Mutating an antibody Fv against a coral K homology domain protein

The starting design was an antibody Fv modelled against a K homology domain-containing protein from stony corals (Scleractinia).

Target sequence: MEKGSDNGKKSKNGGKTRNTNDDLRRSTQEEACEFLPVAENHIGFIIGKKGSTVKQIQETSGAKISTQSEKGRIGFAIRGNERQRARAKELIHKKLVGSY

Starting Fv: VH: QVQLQQSDAELVKPGASVKISCKASGYDFDDYSMHWVKQKPEQGLEWIGYIDPGNGNTKYNEKFKGKATLTADKSSSTAYMQLNSLTSEDSAVYFCKMTPVGYWGQGTTLTVSS VL: DIVMTQSQKFMSTSLGNRVSVTCKASQNIDTLLAWFQQKPGQSPKTLIYSASYRNSGVPDRFTGSGSGTDFTLTINNVQSEDLAEYFCQQYVSTPYTFGGGTKLEIK

Folding the sequences together gives this model.
Amino acid sequence: MEKGSDNGKKSKNGGKTRNTNDDLRRSTQEEACEFLPVAENHIGFIIGKKGSTVKQIQETSGAKISTQSEKGRIGFAIRGNERQRARAKELIHKKLVGSY
Amino acid sequence: QVQLQQSDAELVKPGASVKISCKASGYDFDDYSMHWVKQKPEQGLEWIGYIDPGNGNTKYNEKFKGKATLTADKSSSTAYMQLNSLTSEDSAVYFCKMTPVGYWGQGTTLTVSS
Amino acid sequence: DIVMTQSQKFMSTSLGNRVSVTCKASQNIDTLLAWFQQKPGQSPKTLIYSASYRNSGVPDRFTGSGSGTDFTLTINNVQSEDLAEYFCQQYVSTPYTFGGGTKLEIK
């Protein structure tokens, strides 16, 4: 089980579990961080004026979103459980293509 | 809903210039880049460049620098592409396109003929 | 420039079949890849963005997959209206280049 401030883990079977042994359930509820690359000229689109667009995406999805560079590519670090991250990615992609 | 309405087909002589328009509706024109694409029969699609209407910034494919000039009028939500010094090689269908991957205009056919 | 290669210029199939259109990038483009459909006499229509996300109104029999350099558009249960040319495009860096296209014919 992963541990750390960026990881939504620890209480599971790493420590002795209470009466639950559902590692599958635990893995689907874990917070994780994904990197979503975007073209550099799209970063401002997703952030919006004074951060308004990204703030709304965070509120709607429940995910935390920050800008990040990885291996020479710019994009967004998206943190949350699986459902939150999927929703955040969906909202980001819809903004990029102009679909609502 | 998003719509991109392009100006009518053009028939022009070599050496002339043409200005193709793309009127946007259904979204905030200033928030998305407008891209232009050339399609010749049998030769596929070529990206010409974009303009960011919010700040006027442009980016061009090097192949089209000097050939194409991109402008935008925020008050009318209309993007323009001017093509200069036309030759038969410029005969093509030209599309405007919202963002790199968004909506496409209906296309404007340009025929350059003597 | 990033070269986008669609190795099959033409593909022929029958109704109900599954077909896969491939696209290869000359360098890593992560998932910044779109697929477009262009029916005869029409402008292109965006099918897939970000390699795997279906655009609004696109039937779920169209799926996109891949990352890095190798990408696939899969059309399940091919219908007669799928007669079209299919293009990929990278949008990671300018110039935003297109693949050469794959024309799908229905027998």

The structures and effects described here come from computational prediction, and real binding may differ. Numbering is sequential along each chain. Antibody residues carry the label VH or VL, and unlabelled residues belong to the target.

The VH domain lay against the helical residues Asn41 and His42 and the target's C-terminal stretch. VH Tyr50 met Asn41, VH Pro100 rested on His42, and VH Tyr32 and VH Thr99 hydrogen-bonded to Lys95 and the Leu96 backbone, respectively. On the VL side, VL Asp30 formed a salt bridge with Arg73, which also touched VL Asn28 and VL Val92. VL Leu32 covered Pro37 and Val38, while VL Tyr49, Ser50 and Tyr53 gathered around the target's His93. Each round mutated the best design so far, called the parent, and was judged against it.

Round 1. VH Y103I left predicted affinity about the same. The CDR-H3 tyrosine had only grazed Val97, Gly98 and Ser99, and isoleucine grazed Val97 alone. The ring apparently contributed little at this edge of the interface, and the starting design remained the parent.

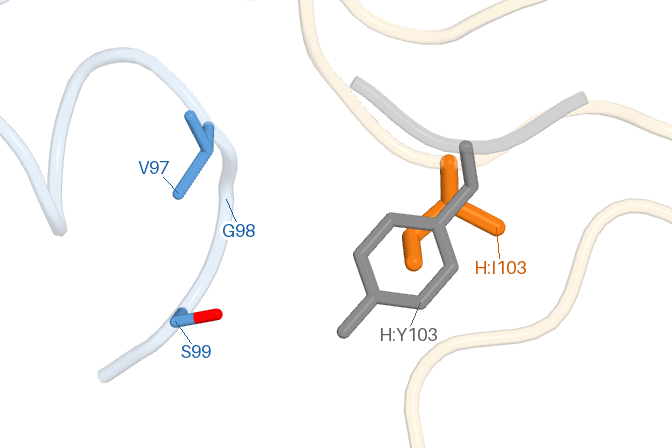
VH Y103I near Val97, Gly98 and Ser99, with the old side chain in gray, the new one in orange and target residues in blue. In every panel, a dashed line is a polar contact in that particular model; the text follows the consensus of the predictions, so the two can differ.

Round 2. VH D31V/VL V92W gave a predicted loss and was discarded. VH Asp31 had brushed Phe45 and Lys95, and VL Val92 had packed against Arg73. The variant could not be placed reliably on the target, so removing the charge and adding the bulky indole both remained possible causes.

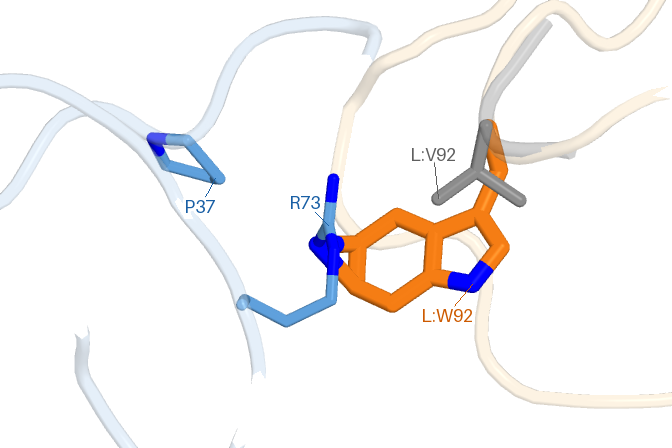
VL V92W beside Pro37 and Arg73.

Round 3. VL L32V/Y96F underperformed in silico and was set aside. VL Leu32 had covered Pro37 and Val38, whereas VL Tyr96 lay at the fringe of Ala39 and Asn41. Valine has less reach and phenylalanine lacks the hydroxyl, but without a dependable model of the complex neither could be blamed.

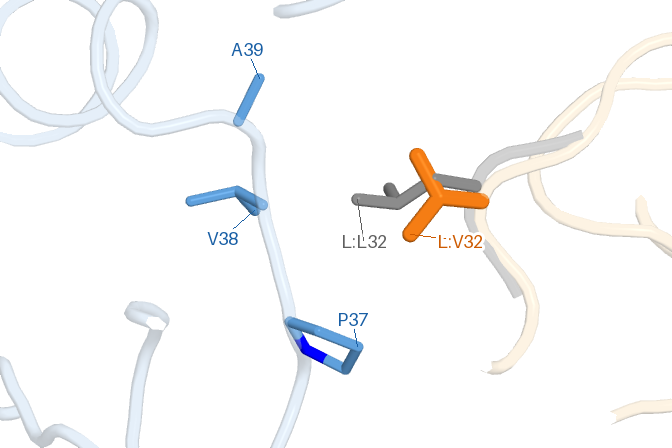
VL L32V laid onto the parent's pose, with Pro37, Val38 and Ala39.

Round 4. VL V92L made no appreciable predicted difference, and the parent stood. Valine's packing on Arg73 gave way to glancing contacts with Ala39 and Arg73, suggesting that this CDR-L3 contact mattered little.

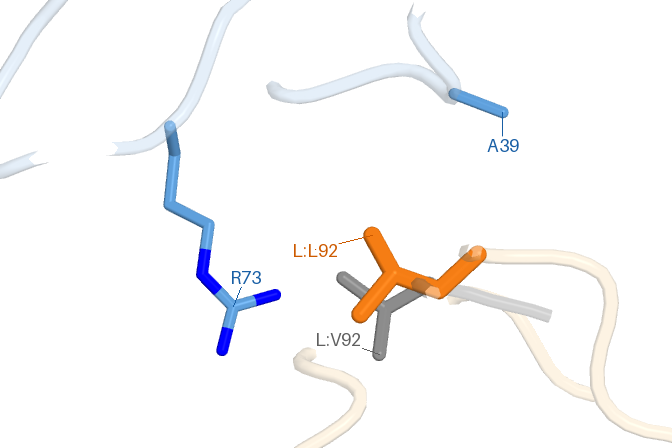
VL V92L next to Ala39 and Arg73.

Round 5. VL T31Y/V92A produced a predicted gain and became the parent. In CDR-L1, VL Thr31 had scarcely reached Pro37. Tyrosine packed against Leu36, Pro37 and His93 and hydrogen-bonded to the Pro37 backbone, using both its broad ring and its polar character. VL Ala92 made no consistent contact, and some neighbouring CDR-L1 contacts with Arg73 and Pro37 lapsed. The tyrosine was the likelier source of the gain, although neither mutation was tested alone.

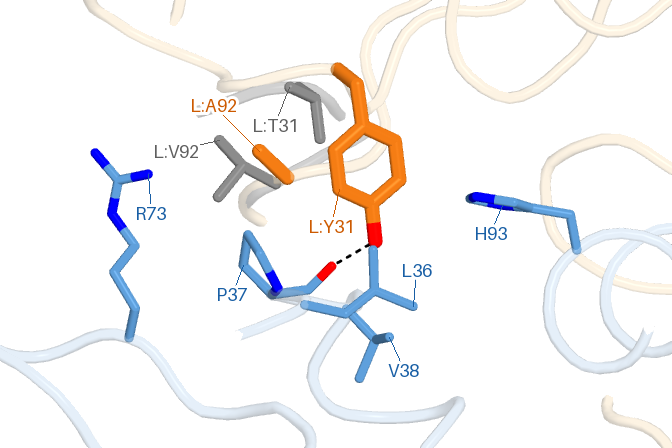
VL T31Y/V92A with Leu36, Pro37, Val38, Arg73 and His93.

Round 6. VL D30Q was predicted to destabilize the complex and was not kept. Aspartate had packed on Pro37 and formed a salt bridge with Arg73. Glutamine touched both residues, but its neutral amide could not pair with the arginine's charge, which probably explained the loss.

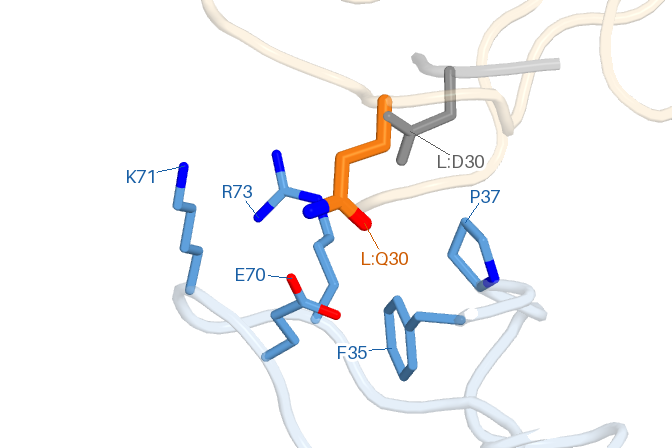
VL D30Q among Phe35, Pro37, Glu70, Lys71 and Arg73.

Round 7. With VL S50T, predicted affinity decreased, and the parent was retained. The CDR-L2 serine had rested against His93 and hydrogen-bonded to it. Threonine keeps a hydroxyl, and its branching methyl may have fitted poorly, but the variant's pose was too uncertain to show this.

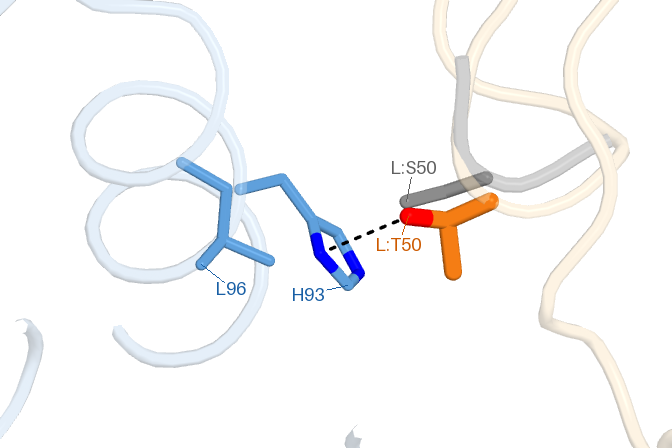
VL S50T near His93 and Leu96.

Round 8. VH V101K outperformed the parent in silico and replaced it. The CDR-H3 valine had simply packed on Val97. Lysine kept that contact, hydrogen-bonded to the backbones of Lys95 and Val97, and made a main-chain hydrogen bond with Leu96. Its long, amine-tipped side chain plausibly suited the exposed carbonyls where the target's last helix ends. The pose also shifted, bringing VH Val2, Tyr27 and Asp28 against the target's terminal Tyr100, while VH Tyr32 left Gly98 and VL Tyr49 left His93.

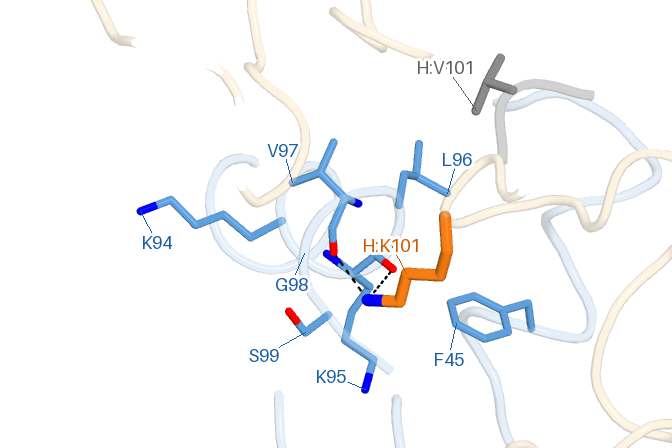
VH V101K with Phe45 and the stretch from Lys94 to Ser99, the old binder laid onto the new pose.

Round 9. VL S50K/N55W brought a large predicted loss and was rejected. Lysine still hydrogen-bonded to His93, as serine had, but tryptophan gave up the bond from VL Asn55 to the Gly98 backbone and found no lasting partner. The VH contacts with Tyr100 also disappeared. New bonds from VL Tyr96 to the Glu40 and Asn41 backbones evidently did not compensate, though the two enlargements could not be judged separately.

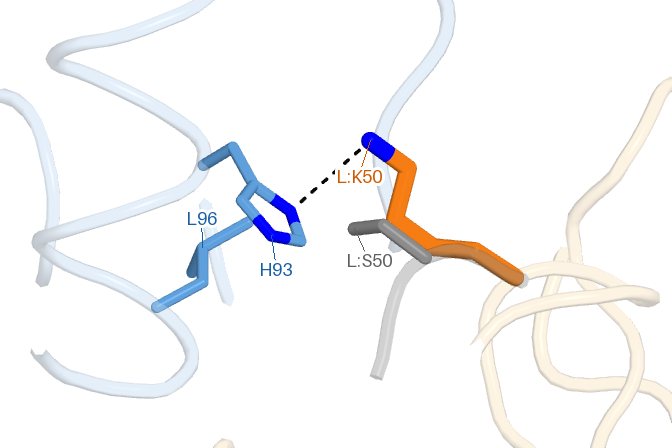
VL S50K beside His93 and Leu96.

Round 10. Predicted affinity fell sharply with VH K101F/VL Y31K, so the parent stayed. Phenylalanine packed on His42, Leu96 and Val97 but made none of the hydrogen bonds of VH Lys101. Lysine at VL 31 lost the tyrosine's hold on Leu36, Pro37 and His93. Some contacts with Tyr100 and Asn41 went too, and the added hydrophobic packing seemed a poor exchange for these combined losses.

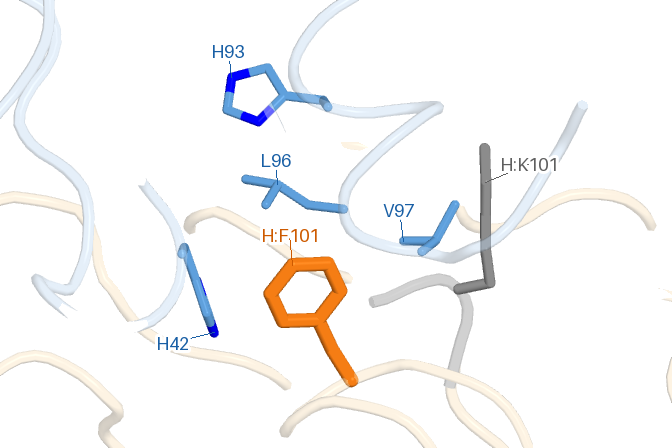
VH K101F with His42, His93, Leu96 and Val97, the old binder laid onto the new pose.

Round 11. VH D52I/VL R54P was predicted to stabilize the complex and was carried forward. VH Asp52 in CDR-H2 had made no regular contact, whereas isoleucine packed against Asn41. VL Arg54 had only skimmed Val97, and proline made no steady contact. VH Thr99 now hydrogen-bonded to Asn41 and His42, and VH Pro100 settled on His42, while hydrogen bonds to His93, Leu96 and Gly98 were lost. A closer fit around Asn41 may have driven the gain, but an effect of the proline could not be excluded.

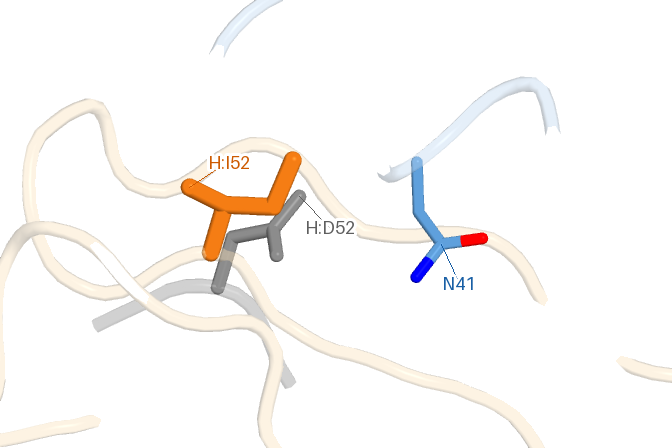
VH D52I against Asn41.

Round 12. VH T99E was neutral in silico and was not adopted. Threonine had hydrogen-bonded to Asn41 and His42, and glutamate kept only the His42 bond. Gains elsewhere, including a salt bridge between VH Asp28 and Lys49, may have balanced the loss.

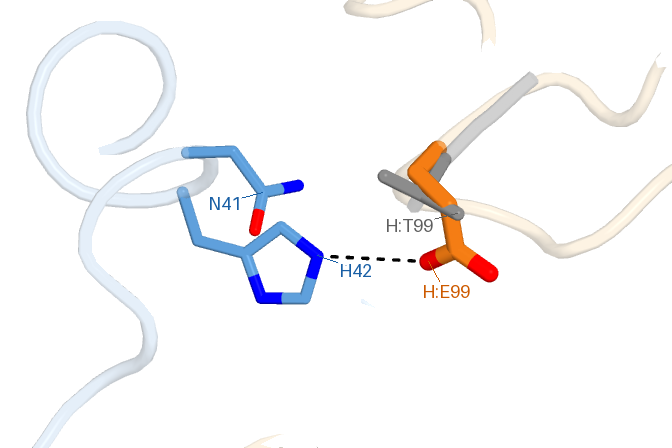
VH T99E with Asn41 and His42.

Round 13. VL L32F/Y91L underperformed markedly in silico and was dropped. VL Leu32 had packed on Pro37 and Val38, and VL Tyr91 had lightly touched Ala39. No trustworthy pose emerged, leaving the cause unresolved. As in round 3, however, replacing this leucine accompanied a loss.

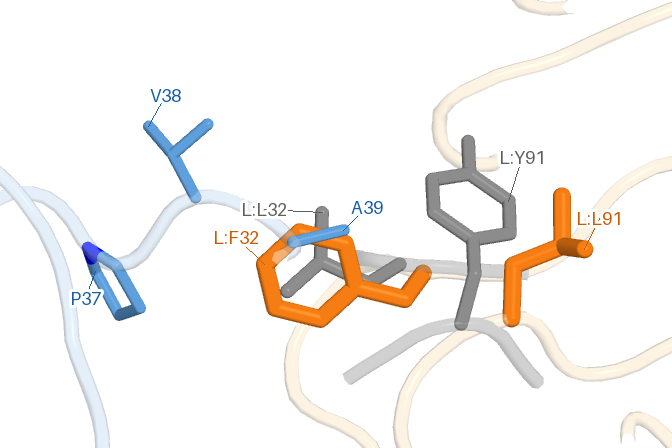
VL L32F/Y91L near Pro37, Val38 and Ala39.

Round 14. VH T99E/VL I29V yielded neither a predicted gain nor a loss, leaving the parent in place. Glutamate again kept the bond to His42 and lost that to Asn41. Valine, like isoleucine, only brushed Arg73, so shortening VL 29 apparently added nothing to the result of round 12.

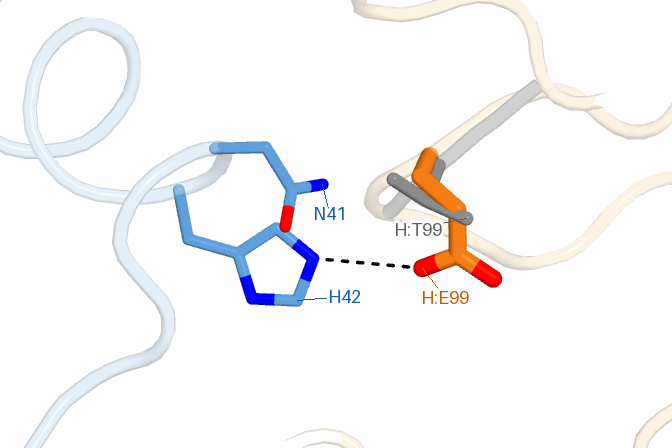
VH T99E in the double mutant, beside Asn41 and His42.

Round 15. Predicted affinity held steady with VL I29V/N55I, and neither mutation was kept. VL 29 remained marginal to Arg73. VL Asn55, by now only grazing Gly98, gave way to an isoleucine that packed on Val97. The hydrophobic pairing was chemically reasonable but brought no evident benefit.

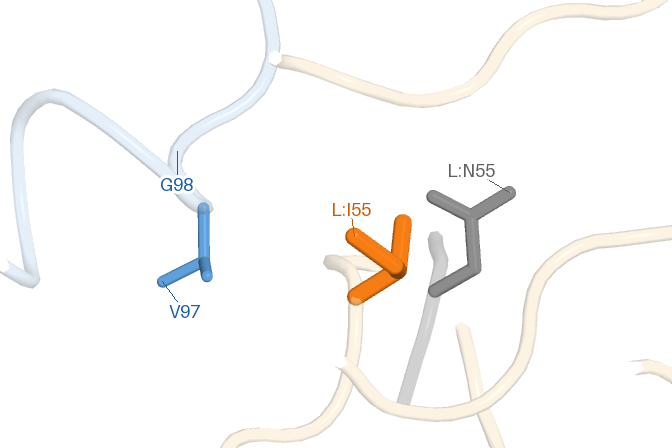
VL N55I next to Val97 and Gly98.

Round 16. VH G54D performed much like the parent in silico and did not displace it. The CDR-H2 glycine had no stable contact, and aspartate formed a salt bridge with Lys49. Such a pair at the rim may barely repay the cost of stripping water from its charges.

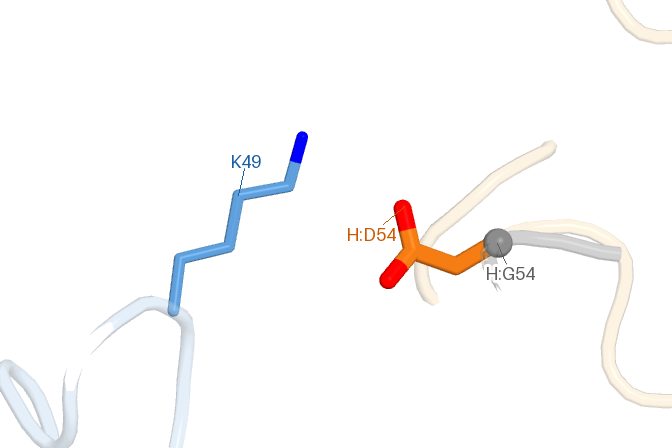
VH G54D with Lys49.

Round 17. VH T99V/VL N55R was predicted to destabilize the complex strongly and was discarded. Valine resembles threonine in shape but lacks its hydroxyl, so packing on His42 replaced the hydrogen bonds to Asn41 and His42. Arginine traded asparagine's faint contact with Gly98 for one with Val97. Since glutamate had been tolerated at VH 99, a polar group there may matter, although the arginine could also have been responsible.

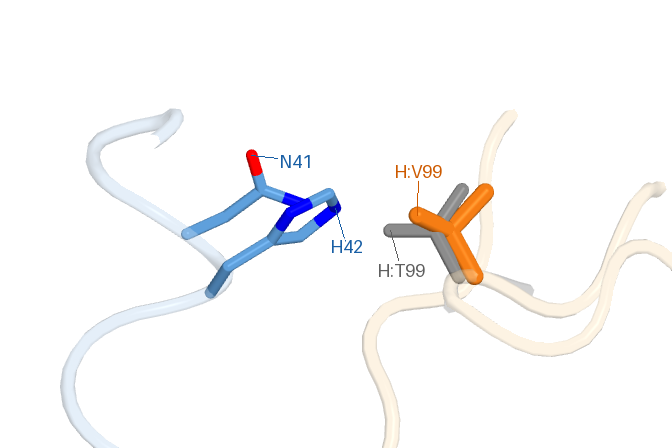
VH T99V near Asn41 and His42.

Round 18. VH K101A/VL Y31G caused a large predicted loss and was not retained. Alanine touched Val97 but lost the lysine's bond to the Lys95 backbone, and glycine lost all of the tyrosine's contacts. The pose shifted, breaking bonds from VH His35 and VH Thr99 to Asn41 and from VH Lys59 to Glu40. As in round 10, both positions changed together, so their shares were unknown.

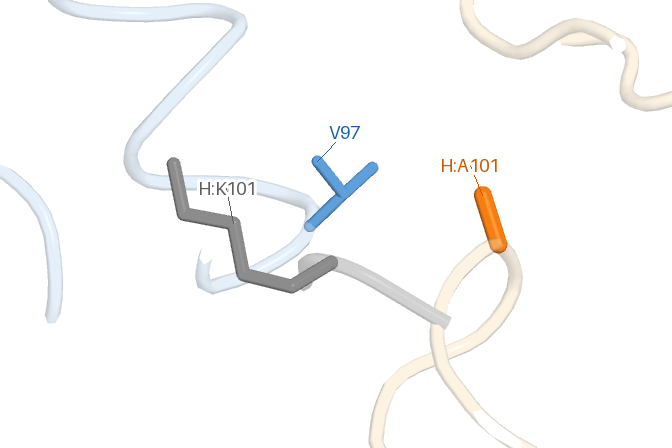
VH K101A beside Val97, the old binder laid onto the new pose.

The best design was that of round 11, carrying VH D52I/V101K and VL T31Y/R54P/V92A. It far outperformed the starting design in silico, and its interface was modelled with confidence.

Final Fv: VH: QVQLQQSDAELVKPGASVKISCKASGYDFDDYSMHWVKQKPEQGLEWIGYIIPGNGNTKYNEKFKGKATLTADKSSSTAYMQLNSLTSEDSAVYFCKMTPKGYWGQGTTLTVSS VL: DIVMTQSQKFMSTSLGNRVSVTCKASQNIDYLLAWFQQKPGQSPKTLIYSASYPNSGVPDRFTGSGSGTDFTLTINNVQSEDLAEYFCQQYASTPYTFGGGTKLEIK

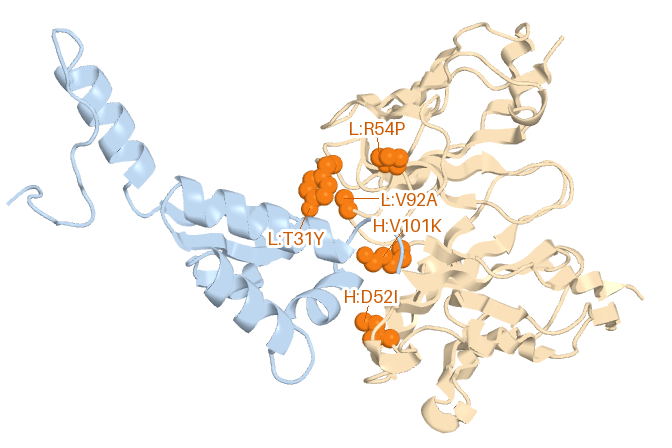
The final complex, with the target in pale blue, the Fv in pale orange and side chains that differ from the start as orange spheres.

For this target, the predictions favor a binder that engages the patch around Pro37, the Asn41 and His42 pair, and the C-terminal stretch together. The first is best served by an aromatic hydrogen-bond donor at VL 31 and leucine at VL 32, with an acid at VL 30 to meet Arg73. Around Asn41 and His42, the preferred arrangement combines polar partners at VH 33, 35 and 99 with packing from VH Tyr50, Ile52 and Pro100. At the C terminus, lysine at VH 101 reaches the Lys95 backbone, while VH Val2, Tyr27 and Tyr32 pack against the target's Tyr100.

The clearest changes to avoid are neutralizing VL Asp30 and replacing VL Ser50 with threonine. Paired mutations also argue, less directly, against removing VH Lys101 and VL Tyr31, resizing VL Leu32, making VH 99 nonpolar, or placing tryptophan or arginine at VL 55. An extra peripheral contact, whether a salt bridge to Lys49 or packing on Val97, is not by itself expected to improve binding.